Biochemist: The target is a thioredoxin domain-containing protein from Rhizopus, and the binder is an 85-residue minibinder.

Target sequence: MGRLYFEIMGVLDNDQLQRFVKDERKLALYFTAPGCGLSAAIRSTIYRLSQEYKDIHFLEVDIEYFSDVLDEYGVRTTPTVVFFQDGERLNAIVGPNPYRIYAENIDTIFI

Starting binder sequence: MTVEEVVDRIIKVAKKYGAENVDELKQKMINAIENAFKKGASEKDILRVIDDELFIFNEGIKDFDDAVNFGRESEKVLKEFLASQ

A model of the two together, with the target as the first chain:
């Protein structure tokens, strides 16, 4: 029962992010911002999802680092999780939600 | 507001929302924030340090609505702290 660790920490450039979106079979982008208390409230939930759905690659995206993320991904607030399959945006869950909401979405949207 | 004062306020908020085992985290959080300031960290980097510590407090809160309320109130405390710097 150790501490939870971030799955993907750090700074991705836009080219790397675009390659993840294009190349990953199943991808979940977790959009956060520094000092966003609502993002902190679901971080353990996102980590738990990443451990239970190992066929989905979870990537944390800091919106303060990406100057055009709002336009490119349609993200207006944090936390927001956006789901992709084979380069196609499937949907997004806006705001903090309990684990079951994310899990039900995952179970429904991926083929 | 001092680093110790902001950490004390965050601990009070965490306890309000049912966080357990948070008193033992006080000095670690103070040290992390003070070390970031000593390194000349930007405001964003200070917030990232604090976010990592808030994550730990949030693990001690079992109720989802309480965890969200902790997040909301702790963010307000942080904004007051940064404005005082």
């Amino acid at each position: 029962m150790g501490r939870l660790y971030f799955e993907i920490m750090g700074v991705l450039d836009n080219d790397q992010l675009q390659r993840f979106v294009k190349d990953e079979r199943k991808l979940a982008l977790y959009f956060t911002a520094p000092g966003c208390g609502l993002s902190a409230a679901i971080r353990s939930t996102i980590y738990r999802l990443s451990q239970e759905y190992k066929d989905i690659h979870f990537l944390e995206v800091d919106i303060e680092y990406f100057s055009d993320v709002l336009d490119e991904y349609g993200v207006r607030t944090t936390p927001t999780v956006v789901f992709f399959q084979d380069g196609e945006r499937l949907n997004a869950i806006v705001g903090p939600n309990p684990y079951r909401i994310y899990a039900e979405n995952i179970d429904t949207i991926f083929i | 507001m001092t680093v110790e004062e902001v950490v004390d306020r965050i601990i009070k908020v965490a306890k309000k929302y049912g966080a357990e085992n948070v008193d033992e985290l006080k000095q670690k959080m103070i040290n992390a924030i003070e070390n970031a300031f000593k390194k000349g960290a930007s405001e964003k980097d200070i917030l990232r340090v604090i976010d990592d510590e808030l994550f730990i407090f949030n693990e001690g809160i079992k109720d989802f609505d309480d965890a969200v309320n902790f997040g909301r109130e702790s963010e307000k405390v942080l904004k007051e702290f940064l404005a005082s710097q």

Every structure and every binding effect discussed here is inferred by computation, not observed in an experiment. Take the mutant with Leu47Phe, Asp51Gln and Val68Trp. Is it a worse binder than the working design, which for now is the starting sequence?

Structural biologist: Yes, it is predicted to bind worse, so the starting sequence remains the working design. There, Leu47 and Asp51 on the binder's third helix meet the target's Pro34-Gly35 loop: Leu47 packs against both residues, and Asp51 packs on Pro34 and hydrogen-bonds to the backbone of Gly35. Val68, on helix 4, packs on target Pro96. The mutant has no reliable predicted placement. Losing the charge of Asp51 may contribute, but the three substitutions can't be separated.

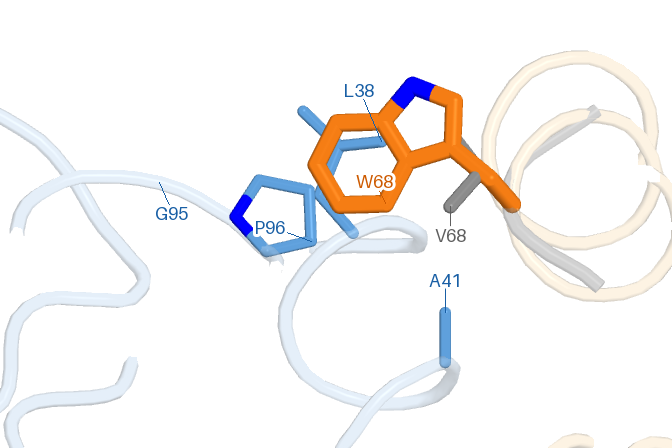
Binder substitution Val68Trp, with the old side chain in gray, the new one in orange and target residues Leu38, Ala41, Gly95 and Pro96 in blue, laid onto the earlier design's pose. Throughout, dashed lines are the polar contacts of just the one model drawn; the text goes by what most predictions agree on, which may be fewer bonds.

Biochemist: Glu75Asp, on helix 4, keeps the negative charge. Good or bad for binding?

Structural biologist: Bad, by prediction, and it is not carried forward. Glu75 hydrogen-bonds through its side chain to the backbone of target Gly37. With Asp75 the model no longer settles on a binding pose. Asp is one carbon shorter, so the likely problem is reach rather than charge.

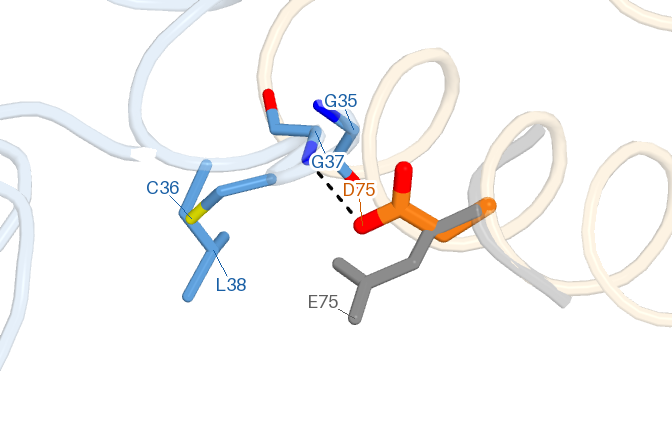
Binder substitution Glu75Asp, shown with target residues Gly35, Cys36, Gly37 and Leu38.

Biochemist: What consequence does Leu47Ala alone have for binding to the target?

Structural biologist: Binding is predicted to become weaker, so Leu47 stays. Leu47 lies against target Pro34 and Gly35, and Ala offers much less nonpolar surface to cover them. That loss probably matters, since this is the only substitution and the predicted pose becomes uncertain.

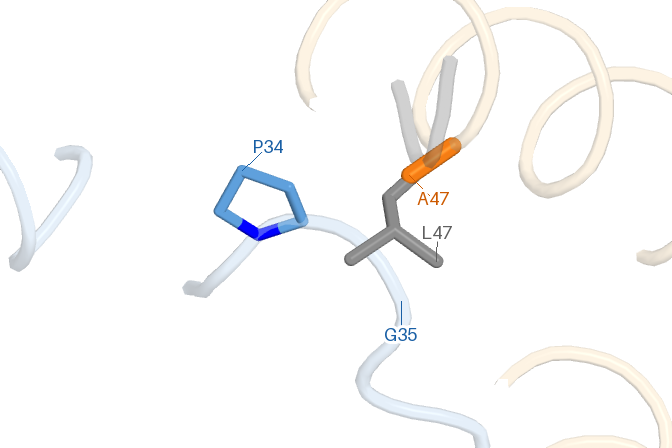
Binder substitution Leu47Ala, shown with target residues Pro34 and Gly35.

Biochemist: Next is a mutant with Leu47Phe, Glu59Ser and Phe64Tyr. What's the effect on binding?

Structural biologist: Negative, according to the model; the working design is unchanged. Before the substitutions, Leu47 covers target Pro34 and Gly35, Glu59 packs on target Leu4, and Phe64 packs on the target's Pro96-Asn97-Pro98 loop. None of these contacts can be confirmed afterward. Tyr64 keeps an aromatic ring but adds a polar hydroxyl, which may suit that loop less well. No single substitution can be blamed.

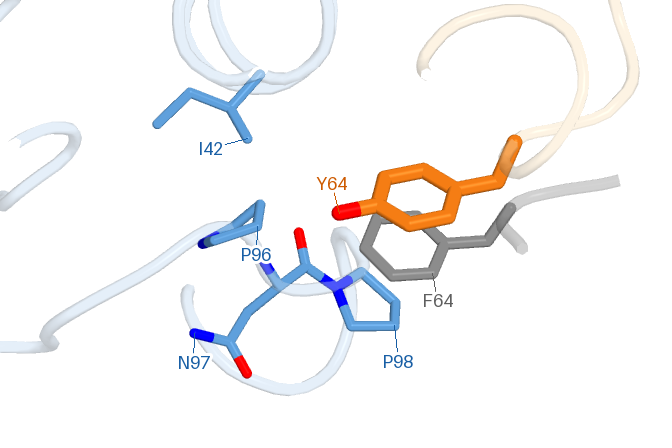
Binder substitution Phe64Tyr, shown with target residues Ile42, Pro96, Asn97 and Pro98.

Biochemist: Consider Leu47Ala again, now with Ile11Leu on helix 1 and Ala83Lys on helix 4. Is this mutant predicted to improve, impair or maintain binding?

Structural biologist: It is predicted to impair binding, so it is set aside. Leu47 again gives up its packing on target Pro34 and Gly35, and Leu47Ala is predicted to be harmful by itself. Ile11 and Ala83 have no steady target contact to begin with, so the contacts don't reveal what their substitutions add.

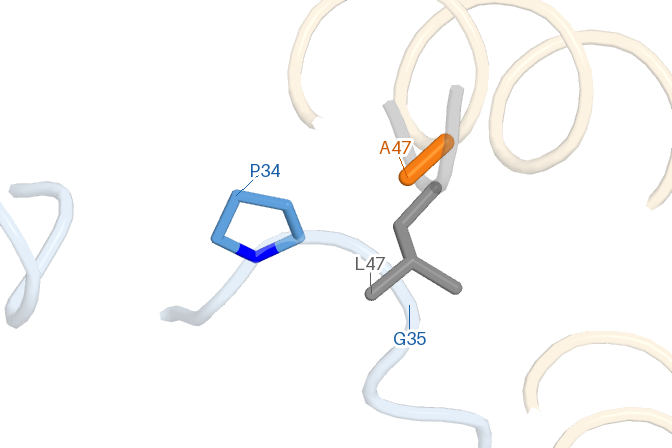
Binder substitution Leu47Ala, shown with target residues Pro34 and Gly35.

Biochemist: Now Asp52Ile and Ile56Val on helix 3, with Arg72Leu on helix 4. Does this combination make the association less stable?

Structural biologist: No, the association is predicted to become more stable, and this mutant becomes the working design. Arg72 has no steady target contact, whereas Leu72 packs on target Leu38, a sensible nonpolar pairing. Positions 52 and 56 still don't touch the target steadily. Elsewhere, binder Asp45 gains a hydrogen bond to target Tyr65, Phe55 packs on Tyr47, and Asn58 hydrogen-bonds to Ser44. The gain belongs to the set, not to any one substitution.

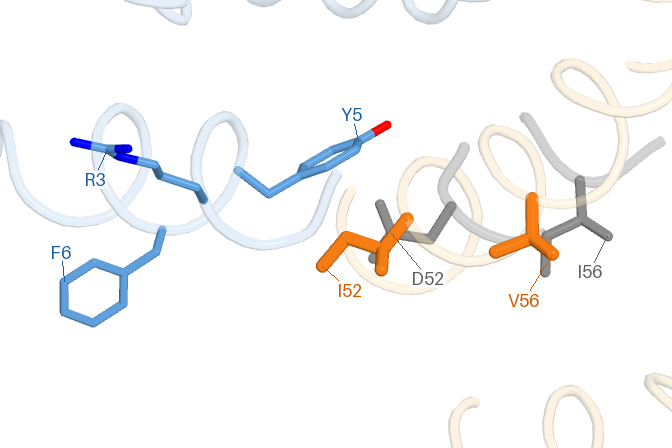
Binder substitutions Asp52Ile and Ile56Val, shown with target residues Arg3, Tyr5 and Phe6.

Biochemist: Is the binder worse after Phe64Val than the new working design is?

Structural biologist: Yes, it is predicted to bind far worse, and Phe64 is retained. Phe64 packs across target Pro96, Asn97 and Pro98. Val is nonpolar too, but it is smaller and has no ring, so it probably can't cover the same surface. With only this position altered, the model loses confidence in the whole pose.

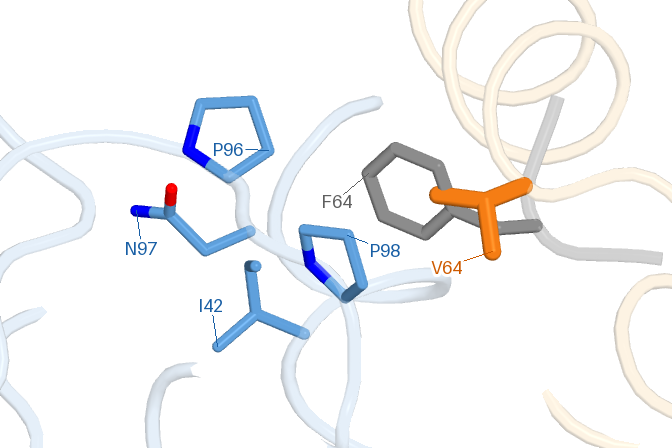
Binder substitution Phe64Val, shown with target residues Ile42, Pro96, Asn97 and Pro98.

Biochemist: Glu59Met, on helix 3: good or bad for binding?

Structural biologist: Good, by prediction, and it is carried forward. In the working design, Glu59 packs on target Met1. Met59 instead packs on target Ser44 and Tyr47, and its backbone hydrogen-bonds to target Arg48. A flexible, uncharged side chain probably suits the surface beside Tyr47 better than a charged one.

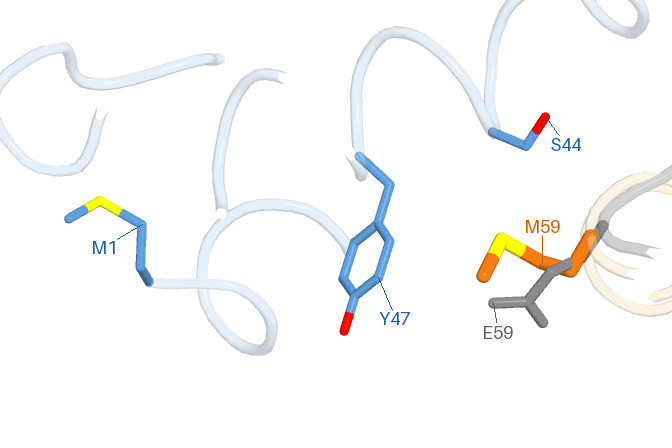
Binder substitution Glu59Met, shown with target residues Met1, Ser44 and Tyr47.

Biochemist: What consequence does Asp65Glu, on helix 4, have for binding?

Structural biologist: Essentially none; predicted binding is unchanged, and Asp65 stays in the working design. Neither side chain has a steady target contact, and both carry a negative charge. The backbone hydrogen bond from Met59 to target Arg48 is no longer seen, yet the prediction hardly shifts, so that bond may count for little.

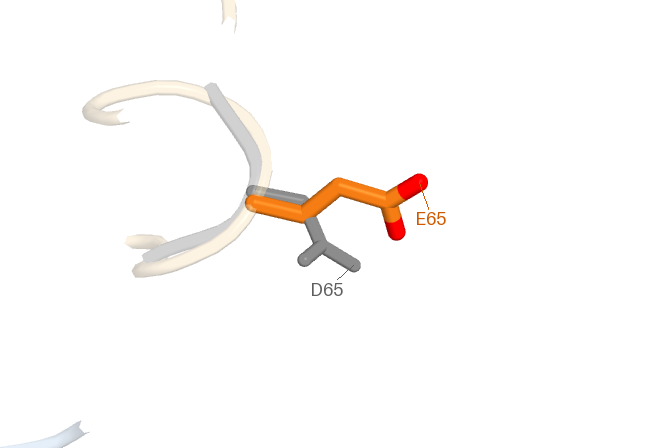
Binder substitution Asp65Glu, with no target residue close enough to be drawn.

Biochemist: Phe37Tyr is on helix 2, away from the target. Its effect on binding?

Structural biologist: Positive, the model suggests, so Tyr37 joins the working design. Neither Phe37 nor Tyr37 touches the target steadily. The one new contact is elsewhere: binder Ile52 now packs on target Tyr5. How a hydroxyl on helix 2 would bring that about is not explained by the contacts.

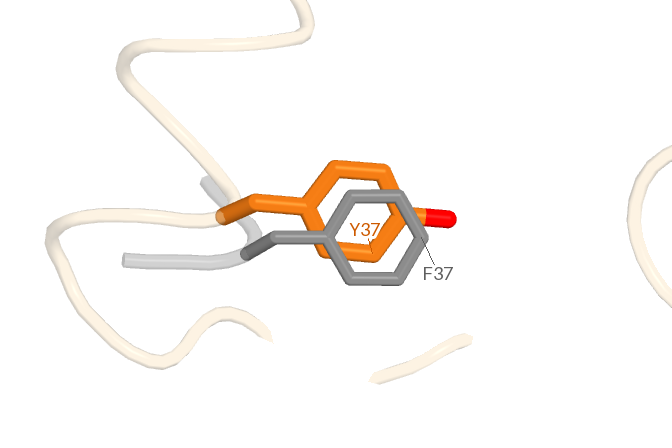
Binder substitution Phe37Tyr, with no target residue close enough to be drawn.

Biochemist: Is the mutant with Ile52Asn, Leu72Lys and Leu78Val predicted to improve, impair or maintain binding?

Structural biologist: It is predicted to impair binding, and severely, so none of the three is kept. Ile52 packs on target Tyr5 and Leu72 on target Leu38. Asn is polar and Lys is charged, so both are probably poorer partners for those surfaces. Leu78 has no steady target contact, and the three effects can't be separated.

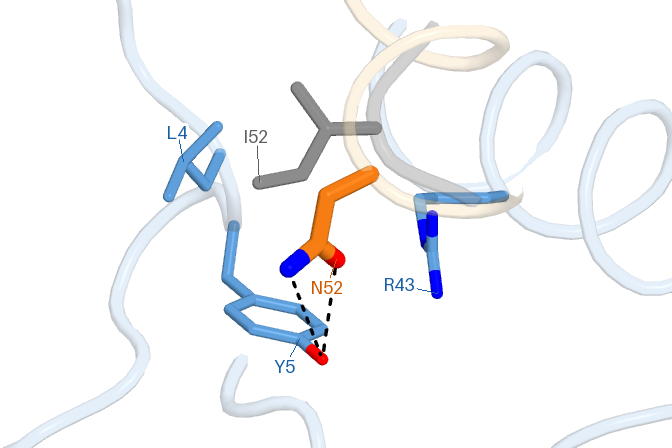
Binder substitution Ile52Asn, shown with target residues Leu4, Tyr5 and Arg43.

Biochemist: Does Ala67Trp, on helix 4, make the association less stable?

Structural biologist: Yes, much less stable in the prediction, and Ala67 remains. Ala67 only grazes target Ala41. Trp is far larger, and there is probably too little room for it at this position. No dependable pose is left for this single mutant.

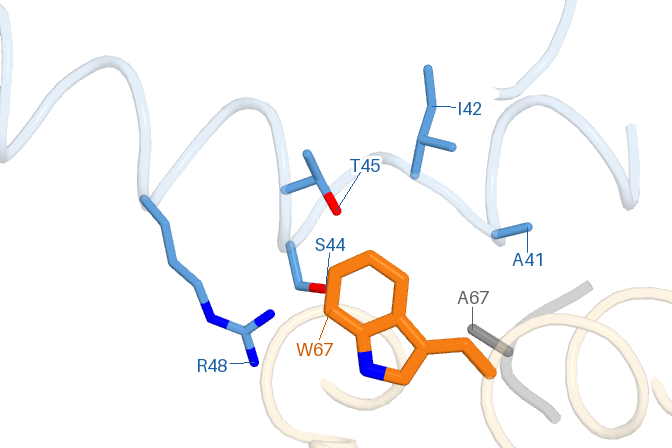
Binder substitution Ala67Trp, shown with target residues Ala41, Ile42, Ser44, Thr45 and Arg48, laid onto the earlier design's pose.

Biochemist: Is the mutant with Arg48Gln, Leu72Ile and Glu75Asp a worse binder than the working design?

Structural biologist: Yes, far worse by prediction, and the working design stands. Binder Arg48 forms a salt bridge with target Asp62, hydrogen-bonds to Tyr65, and packs on Pro34 and Tyr65. Gln has no charge to pair with Asp62, a likely part of the loss. Leu72 also packs on target Leu38, and Glu75 holds the backbone of Gly37. Glu75Asp is predicted to be harmful alone; the other two shares are unknown.

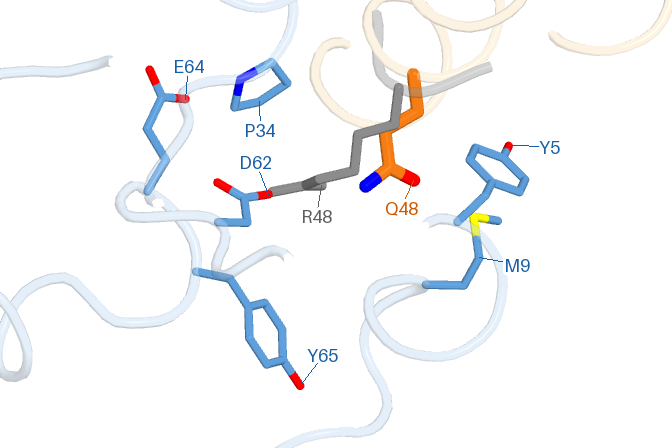
Binder substitution Arg48Gln, shown with target residues Tyr5, Met9, Pro34, Asp62, Glu64 and Tyr65.

Biochemist: Asp45Glu, Ile52Val and Val68Ala are all conservative in character. Together, good or bad for binding?

Structural biologist: Bad, and by a wide margin in the prediction, so they are dropped. Asp45 hydrogen-bonds to target Tyr65, Ile52 packs on Tyr5, and Val68 lightly touches Leu38 and Ala41. Val and Ala are smaller than the residues they replace, so lost nonpolar contact is one plausible cause. The combination doesn't show which change matters most.

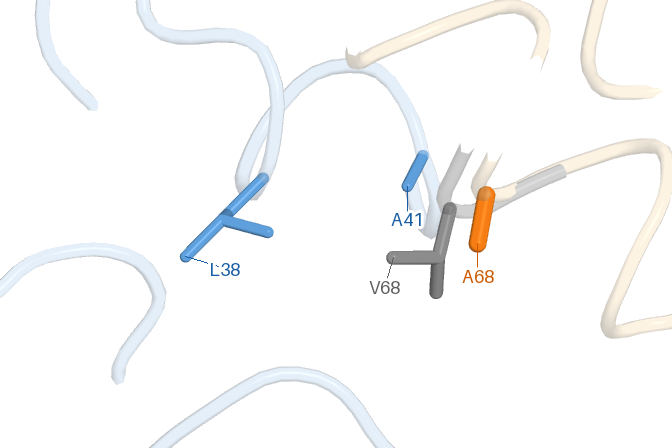
Binder substitution Val68Ala, shown with target residues Leu38 and Ala41, laid onto the earlier design's pose.

Biochemist: What consequence do Arg48Ser, Asp51Arg and Val68Arg have together?

Structural biologist: Binding is predicted to become much weaker, and the working design is unchanged. Ser48 cannot replace the salt bridge from binder Arg48 to target Asp62. At position 51, a negative side chain that hydrogen-bonds to the backbone of target Gly35 becomes a positive one. Val68 has only light contact with Leu38 and Ala41. Losing the Asp62 charge pair is a likely contributor, though not an isolated one.

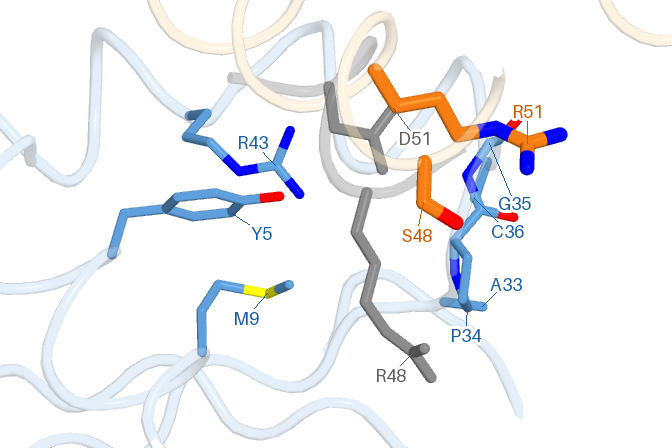
Binder substitutions Arg48Ser and Asp51Arg, shown with target residues Tyr5, Met9, Ala33, Pro34, Gly35, Cys36 and Arg43, laid onto the earlier design's pose.

Biochemist: Then Val13Ala on helix 1, with Ile52Met and Leu72Lys. The effect?

Structural biologist: Negative, and strongly so in the model; all three are left out. Leu72Lys puts a charge where Leu72 packs on target Leu38, which probably hurts. The packing of Ile52 on target Tyr5 can't be confirmed for Met52, while Val13 has no steady target contact. Their separate contributions stay unresolved.

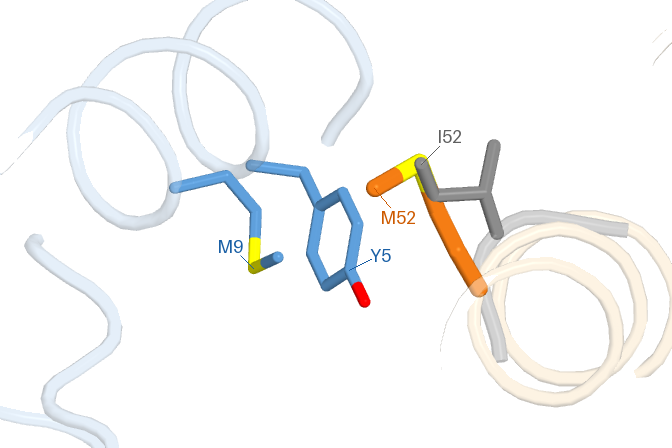
Binder substitution Ile52Met, shown with target residues Tyr5 and Met9, laid onto the earlier design's pose.

Biochemist: Glu53Phe is on helix 3, at a position without steady target contact. What does the model expect: better, worse or unchanged binding?

Structural biologist: Better binding is predicted, and Phe53 enters the working design. Phe53 itself still doesn't touch the target steadily. Elsewhere, binder Asp51 gains packing and a salt bridge with target Arg43, and Glu75 now packs on Cys36. Removing the negative charge of Glu53 may leave Asp51 freer to pair with Arg43, but that is only an inference.

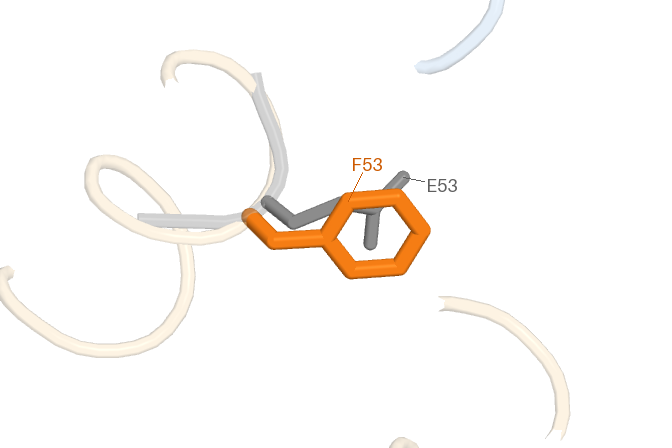
Binder substitution Glu53Phe, with no target residue close enough to be drawn.

Biochemist: Which sequence is the overall best?

Structural biologist: The working design as it now stands, with Asp52Ile, Ile56Val, Arg72Leu, Glu59Met, Phe37Tyr and Glu53Phe. It is predicted to bind far better than the starting sequence.

Final binder sequence: MTVEEVVDRIIKVAKKYGAENVDELKQKMINAIENAYKKGASEKDILRVIDIFLFVFNMGIKDFDDAVNFGLESEKVLKEFLASQ

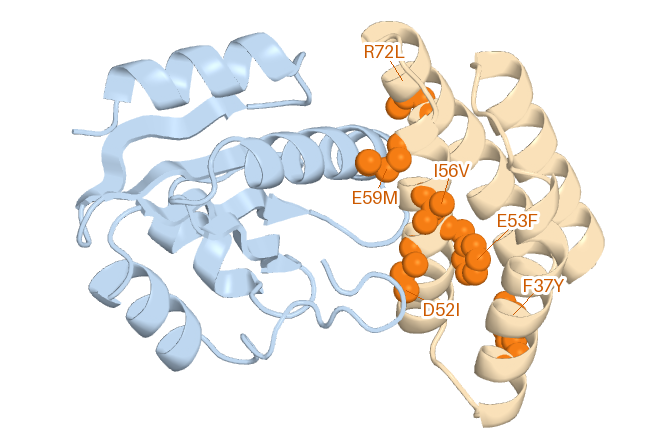
The whole final complex, with the target in pale blue, the binder in pale orange and the side chains that differ from the start as orange spheres.

Biochemist: So what does this target want from a binder?

Structural biologist: The predictions favor two helices, 3 and 4, carrying the interface. On helix 3, keep Leu47 against target Pro34 and Gly35; Ala is unfavorable there alone, and Phe appears only in losing combinations. Keep a positive Arg48 for Asp62 and a negative Asp51 for the Gly35 backbone and Arg43, though their replacements were only tried in groups. Phe55, Asn58 and Met59 serve the surface around Ser44 and Tyr47, where Met59 is favored over Glu.

On helix 4, the Pro96-Pro98 loop wants Phe64: Val is strongly disfavored, and Tyr is doubtful. Leu72 suits target Leu38, while Lys and Ile there appear only in losing groups. Glu75 should keep its full length, because Asp is unfavorable even alone. Avoid Trp at Ala67, and be cautious about altering Val68, since Trp, Ala and Arg all come in losing groups. Finally, don't ignore positions off the interface: Tyr37 and Phe53 are both predicted to help without steady target contact of their own.